The target was sensory transduction protein regX3 from Bacillota.

Target sequence: MEEQNANHSWINNDPLTIVETEFLHFCLEYRLVEVAGQEIELTAKEFDILALLILNPHRVFTYEMIMDIVWNEECNKYSRKAINNHISNLRKKLKTIPEMPDYIKSVHSVGYKFEM

Starting nanobody, numbered sequentially along the chain: QVQLQESGGGLVQPGGSLRLSCAASGFTFSRFSMYWVRQAPEKGLEWVSTIFRFGNKAYYKDSVKGRFTVSRDNAKNTLYLQMNSLKPEDAAQYYCAKNPGDGGISIVRSVEELYRGQGTQVTVSS

Here is the predicted structure of the unmutated complex.
């Protein structure tokens, strides 16, 4: 993410990091997600997980990588459950229409990826 | 091939209005978010406005919010920018733009990556 609210008013906040698929519109700078024209309200962790995956399509992120990047924490015995719960909630929130694909794929025992 | 043809530029006094149009062809217009970007002399490209492909949301650079209105007519494959209360700092070459993708996943990280038309000149002088 940007330097955690950088504290500098000169930082450009133009919405220029955009990912689009057939159903999904994602904008990093505005922390905005829409599915088929409906804005989806995500928690901070849900958005950060989605941003990590969608900005790096097809790349597998391990549970350890997700904990490090999104939580800035070392992976422990509770980390997989926490990640799985956030992913589960994220998937439910994105499924606003029947046609919405499940872009977030589980890689069993490894982690997650964003895949078309 | 993808074509974006801007029109409607011209010379206007401060406080005046112009309406820009952009005729699009060579792609399924209704499936793409559309953008207005501009470039003043000796400056880089600057994002001005975005309108989402679903037509439900539009966003504006802070300096033009309240004065500019972006709209689209998917039946006519046309993007518009209504510019009111024009200021000298709005003078620029204005470009209609789209992400370069073809309908799969499309990632844009800077305004320079957008596909642009030839532009139309807006001049504001008293």
């Amino acid at each position: 993410m940007e330097e955690q609210n950088a504290n500098h008013s000169w930082i450009n906040n133009d919405p220029l990091t955009i990912v689009e698929t057939e159903f999904l519109h994602f904008c990093l700078e505005y922390r905005l997600v829409e599915v088929a024209g409906q804005e989806i309200e995500l928690t901070a962790k849900e958005f950060d997980i989605l941003a990590l995956l969608i900005l790096n399509p097809h790349r597998v992120f391990t549970y350890e990588m997700i904990m490090d990047i999104v939580w800035n924490e070392e992976c422990n015995k509770y980390s997989r459950k926490a990640i799985n719960n956030h992913i589960s909630n994220l998937r439910k929130k994105l499924k606003t229409i029947p046609e919405m694909p499940d872009y977030i794929k589980s890689v069993h025992s490894v982690g997650y990826k964003f895949e078309m | 091939q993808v074509q974006l043809q801007e029109s409607g530029g011209g010379l206007v006094q401060p406080g005046g209005s112009l309406r820009l149009s952009c005729a699009a062809s060579g792609f399924t217009f209704s499936r793409f978010s559309m953008y207005w970007v501009r470039q003043a002399p000796e400056k880089g490209l600057e994002w001005v406005s975005t309108i989402f492909r679903f037509g439900n949301k539009a966003y504006y650079k802070d300096s033009v919010k309240g004065r500019f209105t972006v709209s689209r007519d998917n039946a006519k494959n046309t993007l518009y920018l209504q510019m009111n209360s024009l200021k000298p700092e709005d003078a620029a070459q204005y470009y209609c733009a789209k992400n370069p993708g073809d309908g799969g996943i499309s990632i844009v990280r800077s305004v320079e990556e957008l596909y642009r038309g030839q532009g139309t000149q807006v001049t504001v002088s008293s």

All structures and binding outcomes described here were predicted by computation, and none was measured in an experiment.

## Variant 1: N99I and S106N

Two mutations in the binder's CDR3, N99I and S106N, gave much higher predicted affinity, and this variant became the current lead. Position 99 traded a hydrogen bond to target E20 for light contact with target I18 and E20, while position 106 kept its backbone hydrogen bond to E20. These small shifts did not explain the gain, and neither mutation could be credited alone.

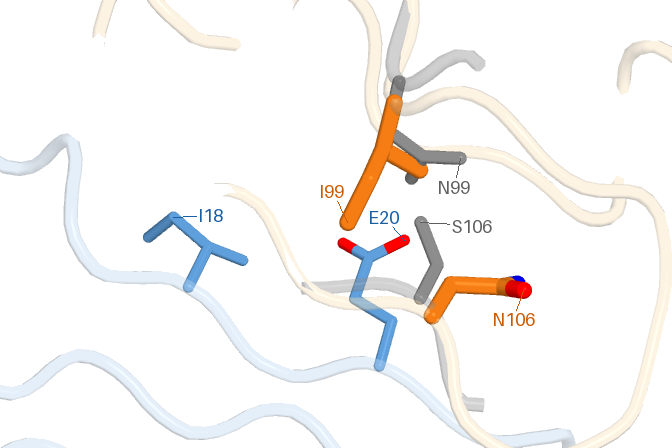
N99I and S106N near target I18 and E20, with old side chains in gray, new ones in orange and target residues in blue. Each close-up shows one of several predicted models, with close polar atoms joined by dashes; the description keeps to bonds found in a majority of the models.

## Variant 2: V108I

V108I in CDR3 lowered predicted affinity and was set aside. Isoleucine preserved the backbone hydrogen bond to target I18 and added packing against that residue, so the contacts offered no clear reason for the decline.

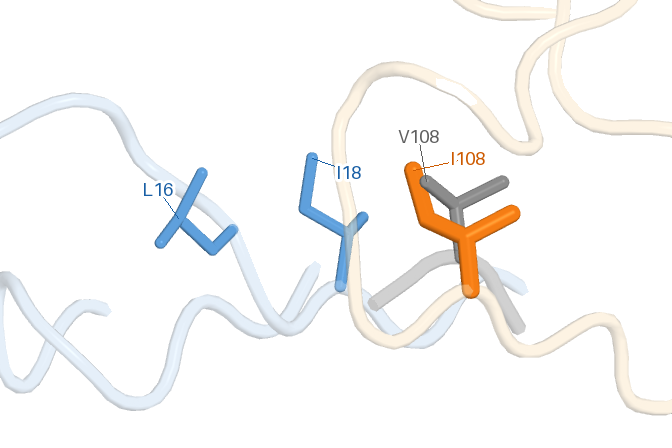
V108I beside target L16 and I18.

## Variant 3: F52L

With F52L in CDR2, predicted affinity was higher, and the mutation joined the current lead. Phenylalanine had rested against target H25, L32 and E34, whereas leucine retained only H25. Binder R31 also regained a salt bridge to target E22, so the smaller side chain may have let neighboring loops settle more favorably.

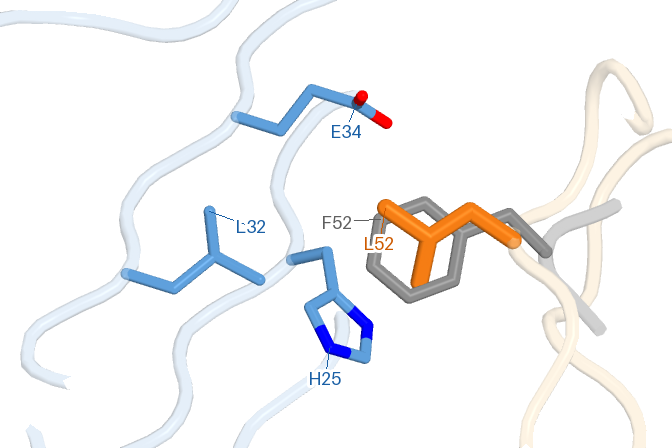
F52L with target H25, L32 and E34.

## Variant 4: G104H

The CDR3 mutation G104H made predicted affinity much lower and was discarded. Glycine had lightly brushed target E20, T21 and E22, while histidine leaned against target M116. The loop may need glycine's small size or backbone freedom here.

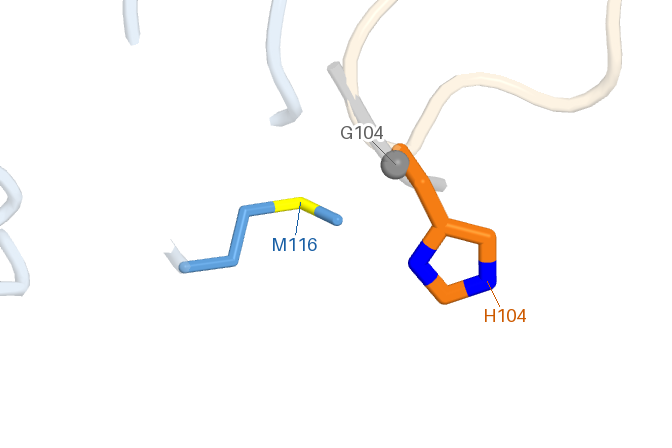
G104H beside target M116.

## Variant 5: I107M

Predicted affinity was essentially unchanged by I107M in CDR3, so isoleucine stayed. Methionine kept the contacts with target V19 and P57 and also reached L55. This hydrophobic patch apparently accepted either side chain without rewarding the extra reach.

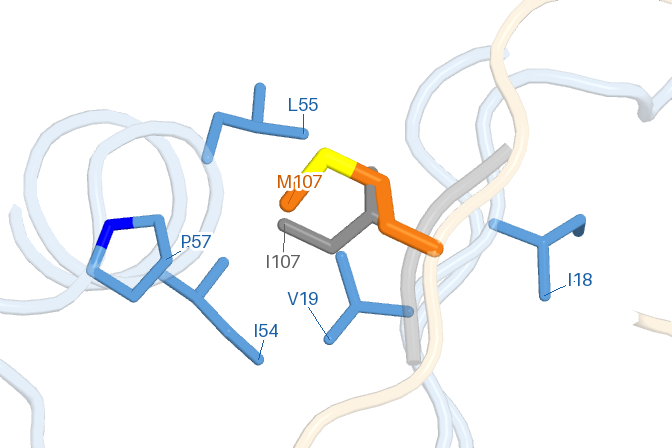
I107M among target I18, V19, I54, L55 and P57.

## Variant 6: R31G and R109I

Combining R31G in CDR1 with R109I in CDR3 left predicted affinity far below that of the current lead. Glycine lost the salt bridge to target E22. Isoleucine lost the hydrogen bond to the backbone of target L55 and only grazed target L16 and T17. Either polar loss could have mattered, and both arginines were retained.

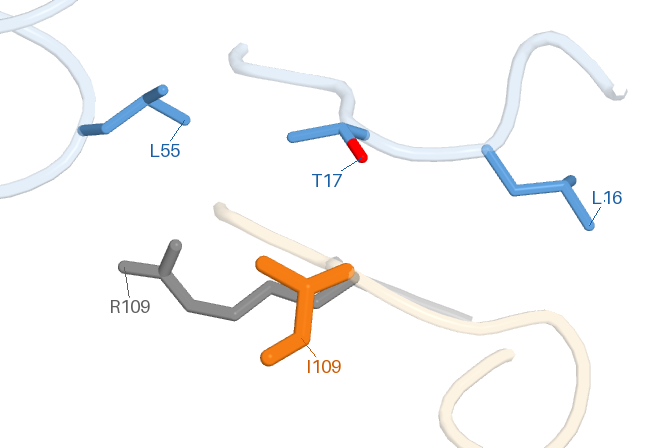
R109I with target L16, T17 and L55.

## Variant 7: L52I and S110F

L52I in CDR2 and S110F in CDR3 together gave much lower predicted affinity, and neither was kept. Position 52 still contacted target H25, but position 110 lost its backbone hydrogen bond to target L16, and binder I99 and V108 lost their packing against target I18. Bulky phenylalanine may have displaced CDR3, although its effect was not isolated.

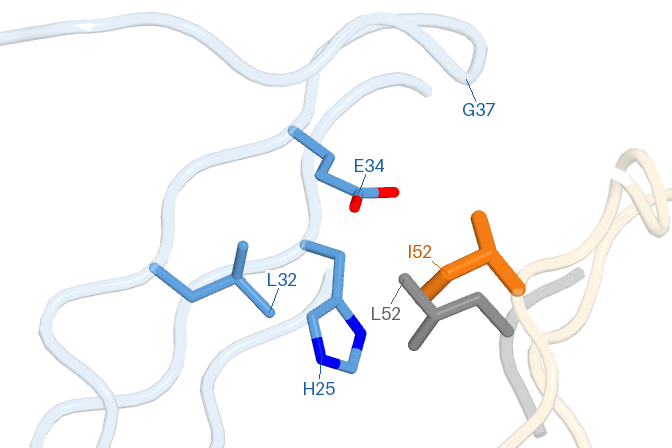
L52I near target H25, L32, E34 and G37.

## Variant 8: R53K, Y59D and I99R

This variant joined R53K and Y59D in CDR2 with I99R in CDR3, and its predicted affinity was far lower. In the current lead, R53 hydrogen-bonded to the backbone of target T21, E22 and L24, Y59 lay against target Y30 and L32, and I99 against target I18 and E20. The variant could not be placed reliably on the target, so its contacts were unknown. Putting charges beside nonpolar residues was one plausible cost, and all three mutations were dropped.

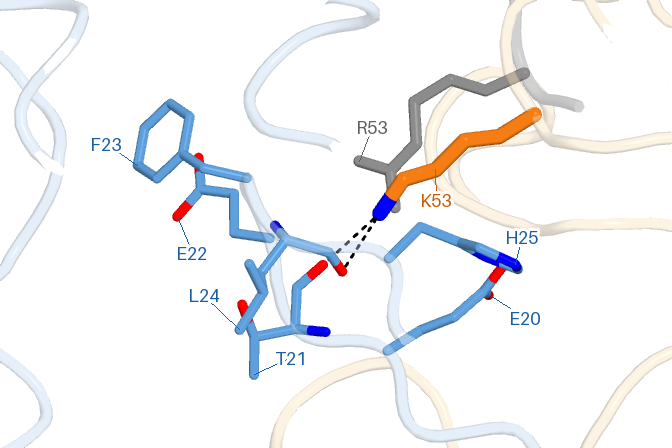
R53K alongside target residues E20 through H25.

## Variant 9: S33I

S33I in CDR1 sharply lowered predicted affinity and was rejected. Serine had hydrogen-bonded to target E20 and H25, whereas isoleucine, lacking a hydroxyl, simply rested against H25. Binder L52 lost its own contact with that histidine, suggesting crowding as well.

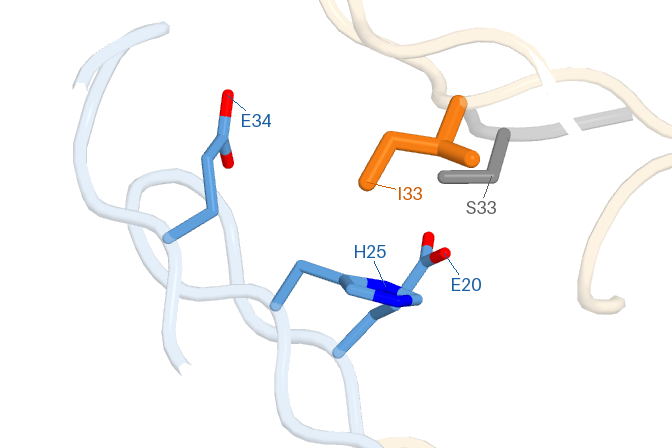
S33I with target E20, H25 and E34.

## Variant 10: S33L

At the same position, S33L also gave much lower predicted affinity than the current lead. Leucine likewise gave up the hydrogen bonds and took over the contact with target H25 from binder L52. Similar results from two differently branched side chains suggested that the site needed something small and polar, and serine remained.

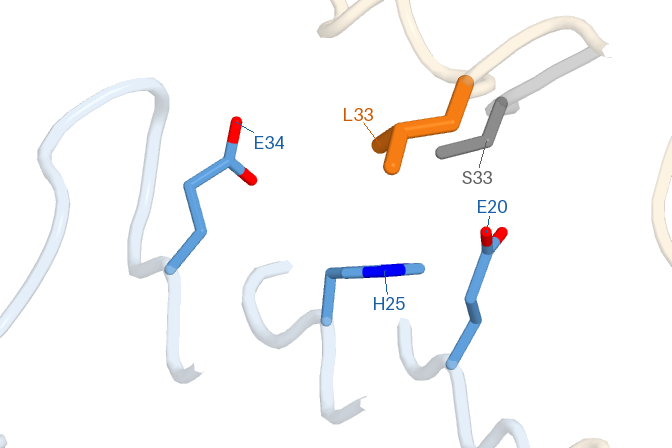
S33L with target E20, H25 and E34.

## Variant 11: I105F and N106V

The CDR3 pair I105F and N106V lowered predicted affinity and was not adopted. Phenylalanine added contacts with target V19 and I54 while losing E115, and valine no longer made the backbone hydrogen bond to target E20. Because valine has the same backbone groups as asparagine, that loss suggested a shift in the loop, which either mutation could have caused.

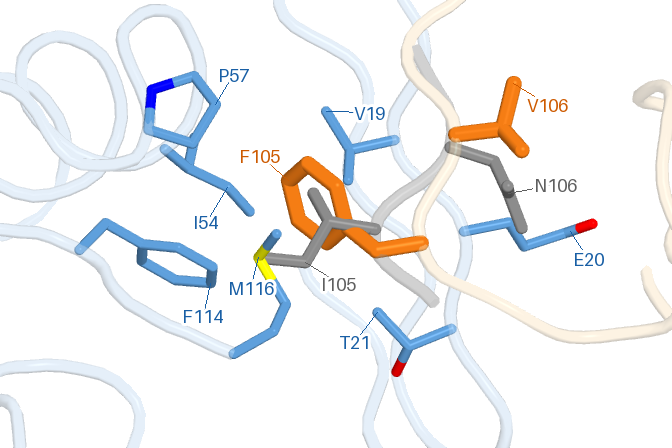
I105F and N106V among target V19, E20, T21, I54, P57, F114 and M116.

## Variant 12: I99Y

After I99Y in CDR3, predicted affinity was much lower, and the current lead stood. Tyrosine kept the contacts with target I18 and E20, reached V19 and hydrogen-bonded to the E20 backbone. However, binder S110 lost its backbone bond to target L16, and binder I105 and V108 lost packing against target E115 and I18, respectively. Accommodating the ring seemed to cost more along the loop than it gained locally.

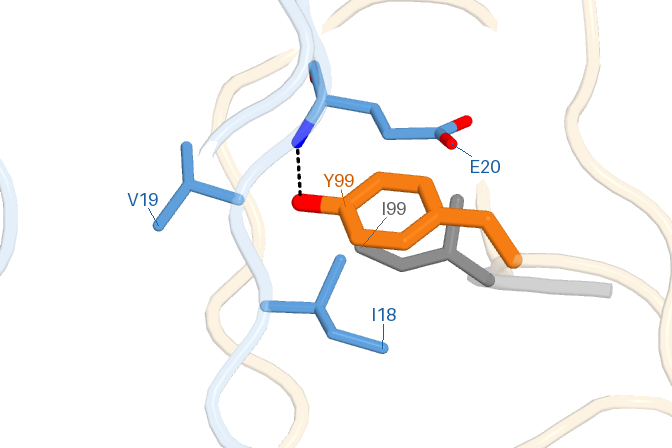
I99Y beside target I18, V19 and E20.

## Variant 13: F32Y and I99N

F32Y in CDR1, together with the reversion I99N, left predicted affinity about level and was not carried forward. Either aromatic residue at position 32 only skimmed target E20, and asparagine touched target I18 and E20 more lightly than isoleucine had. This hinted that I99 was not essential to the gain in variant 1, though the other mutations present prevented a clean comparison.

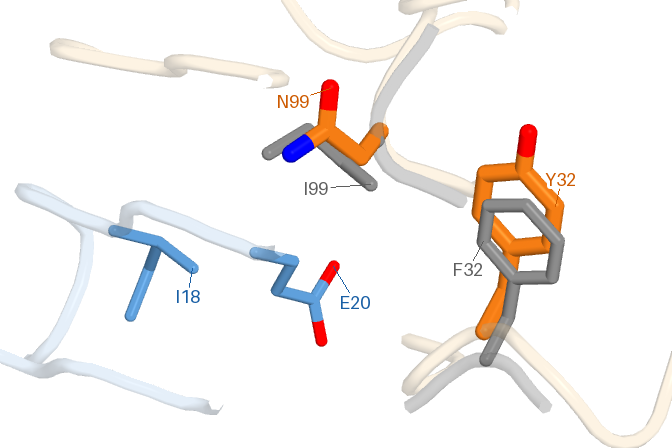
F32Y and I99N near target I18 and E20.

## Variant 14: F54D, K57I and V108I

F54D and K57I in CDR2, combined with V108I in CDR3, produced higher predicted affinity, and all three entered the current lead. Position 54 gave up packing against target A36 and G37 and placed a negative charge near target E34. Position 57 lost its salt bridge to target E39, while position 108 kept its backbone bond and packing with target I18. These contacts did not explain the improvement, and V108I alone had lowered predicted affinity in an earlier background.

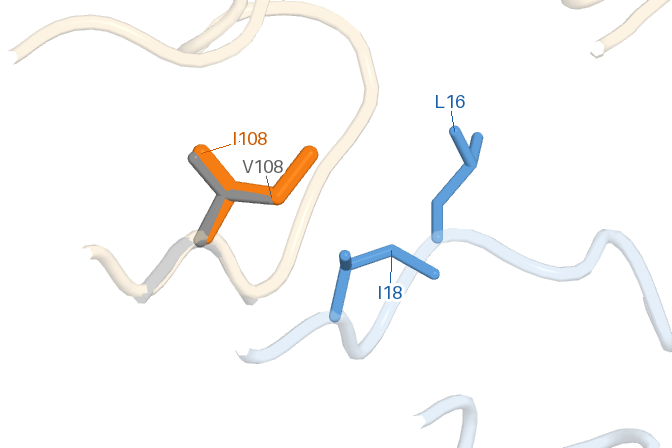
V108I next to target L16 and I18.

## Variant 15: N106W, I107L and I108V

With N106W, I107L and I108V in CDR3, predicted affinity fell steeply, and the current lead was retained. The backbone bonds to target E20 and I18 survived, but position 107 lost packing against target P57, and position 108 against target I18. Binder framework residue W47 also left target D14 and P15, suggesting a wider shift that could not be assigned to any one mutation.

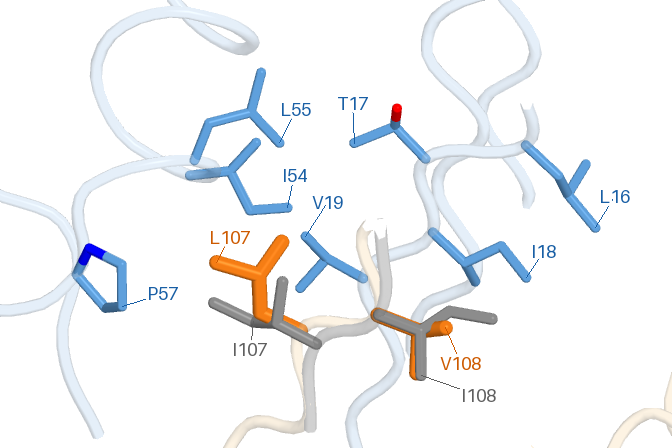
I107L and I108V among target L16, T17, I18, V19, I54, L55 and P57.

## Variant 16: G104R

G104R in CDR3 gave lower predicted affinity and was left out. Like glycine, arginine made only glancing contact with target E20, T21, E22 and M116. Elsewhere, binder W47 moved off target D14 and P15, and binder R53 lost its bond to the backbone of target L24. As with histidine, adding a side chain here may have disturbed the loop's fit.

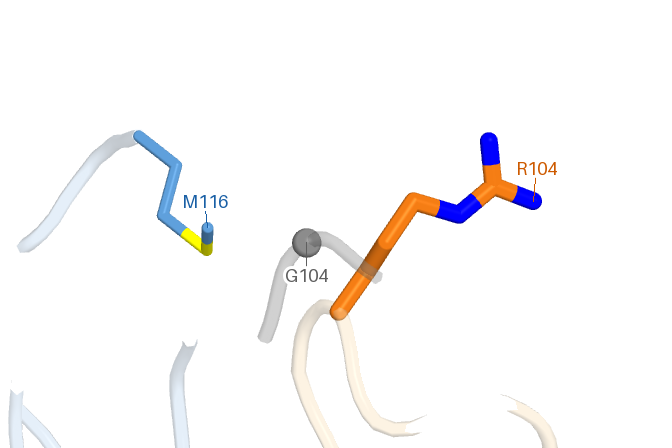
G104R beside target M116.

## The final design

Variant 14 was the best overall. It carried F52L, F54D, K57I, N99I, S106N and V108I, and had a confidently modelled interface and much higher predicted affinity than the starting nanobody.

Final sequence: QVQLQESGGGLVQPGGSLRLSCAASGFTFSRFSMYWVRQAPEKGLEWVSTILRDGNIAYYKDSVKGRFTVSRDNAKNTLYLQMNSLKPEDAAQYYCAKIPGDGGINIIRSVEELYRGQGTQVTVSS

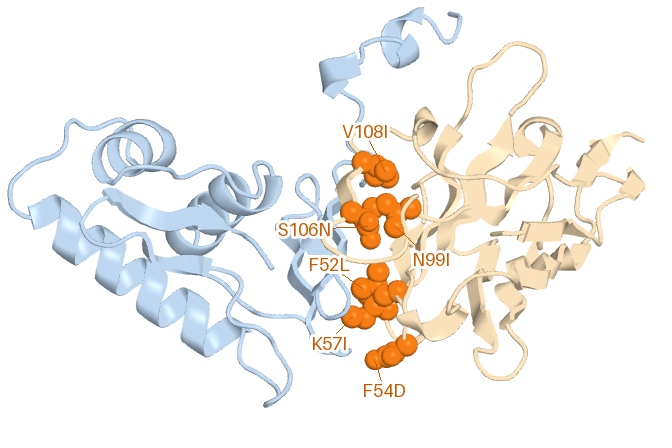
The final complex, with the target in pale blue, the binder in pale orange and side chains that differ from the start as orange spheres.

The predictions favored a binder whose CDR3 backbone, at positions 106, 108 and 110, paired with target E20, I18 and L16. Aliphatic side chains accompanied this pairing, with I105 against target P57 and F114 through M116, and isoleucine or methionine at 107 against target V19 and P57. Glycine was preferred at binder position 104, a small hydrogen-bonding serine at 33, and leucine over phenylalanine at 52.

The favored design also kept R53 and R109 bonded to the target backbone, K61 paired with target D14, and the aromatic W47 and Y59 against the target surface, although none of these was varied alone. The predictions argued against larger hydrophobic residues at binder position 33 and tyrosine at 99 and, less certainly, against bulk at 110 or removing R31 and R109 together. Added contacts generally did not pay when existing hydrogen bonds to the target backbone were lost.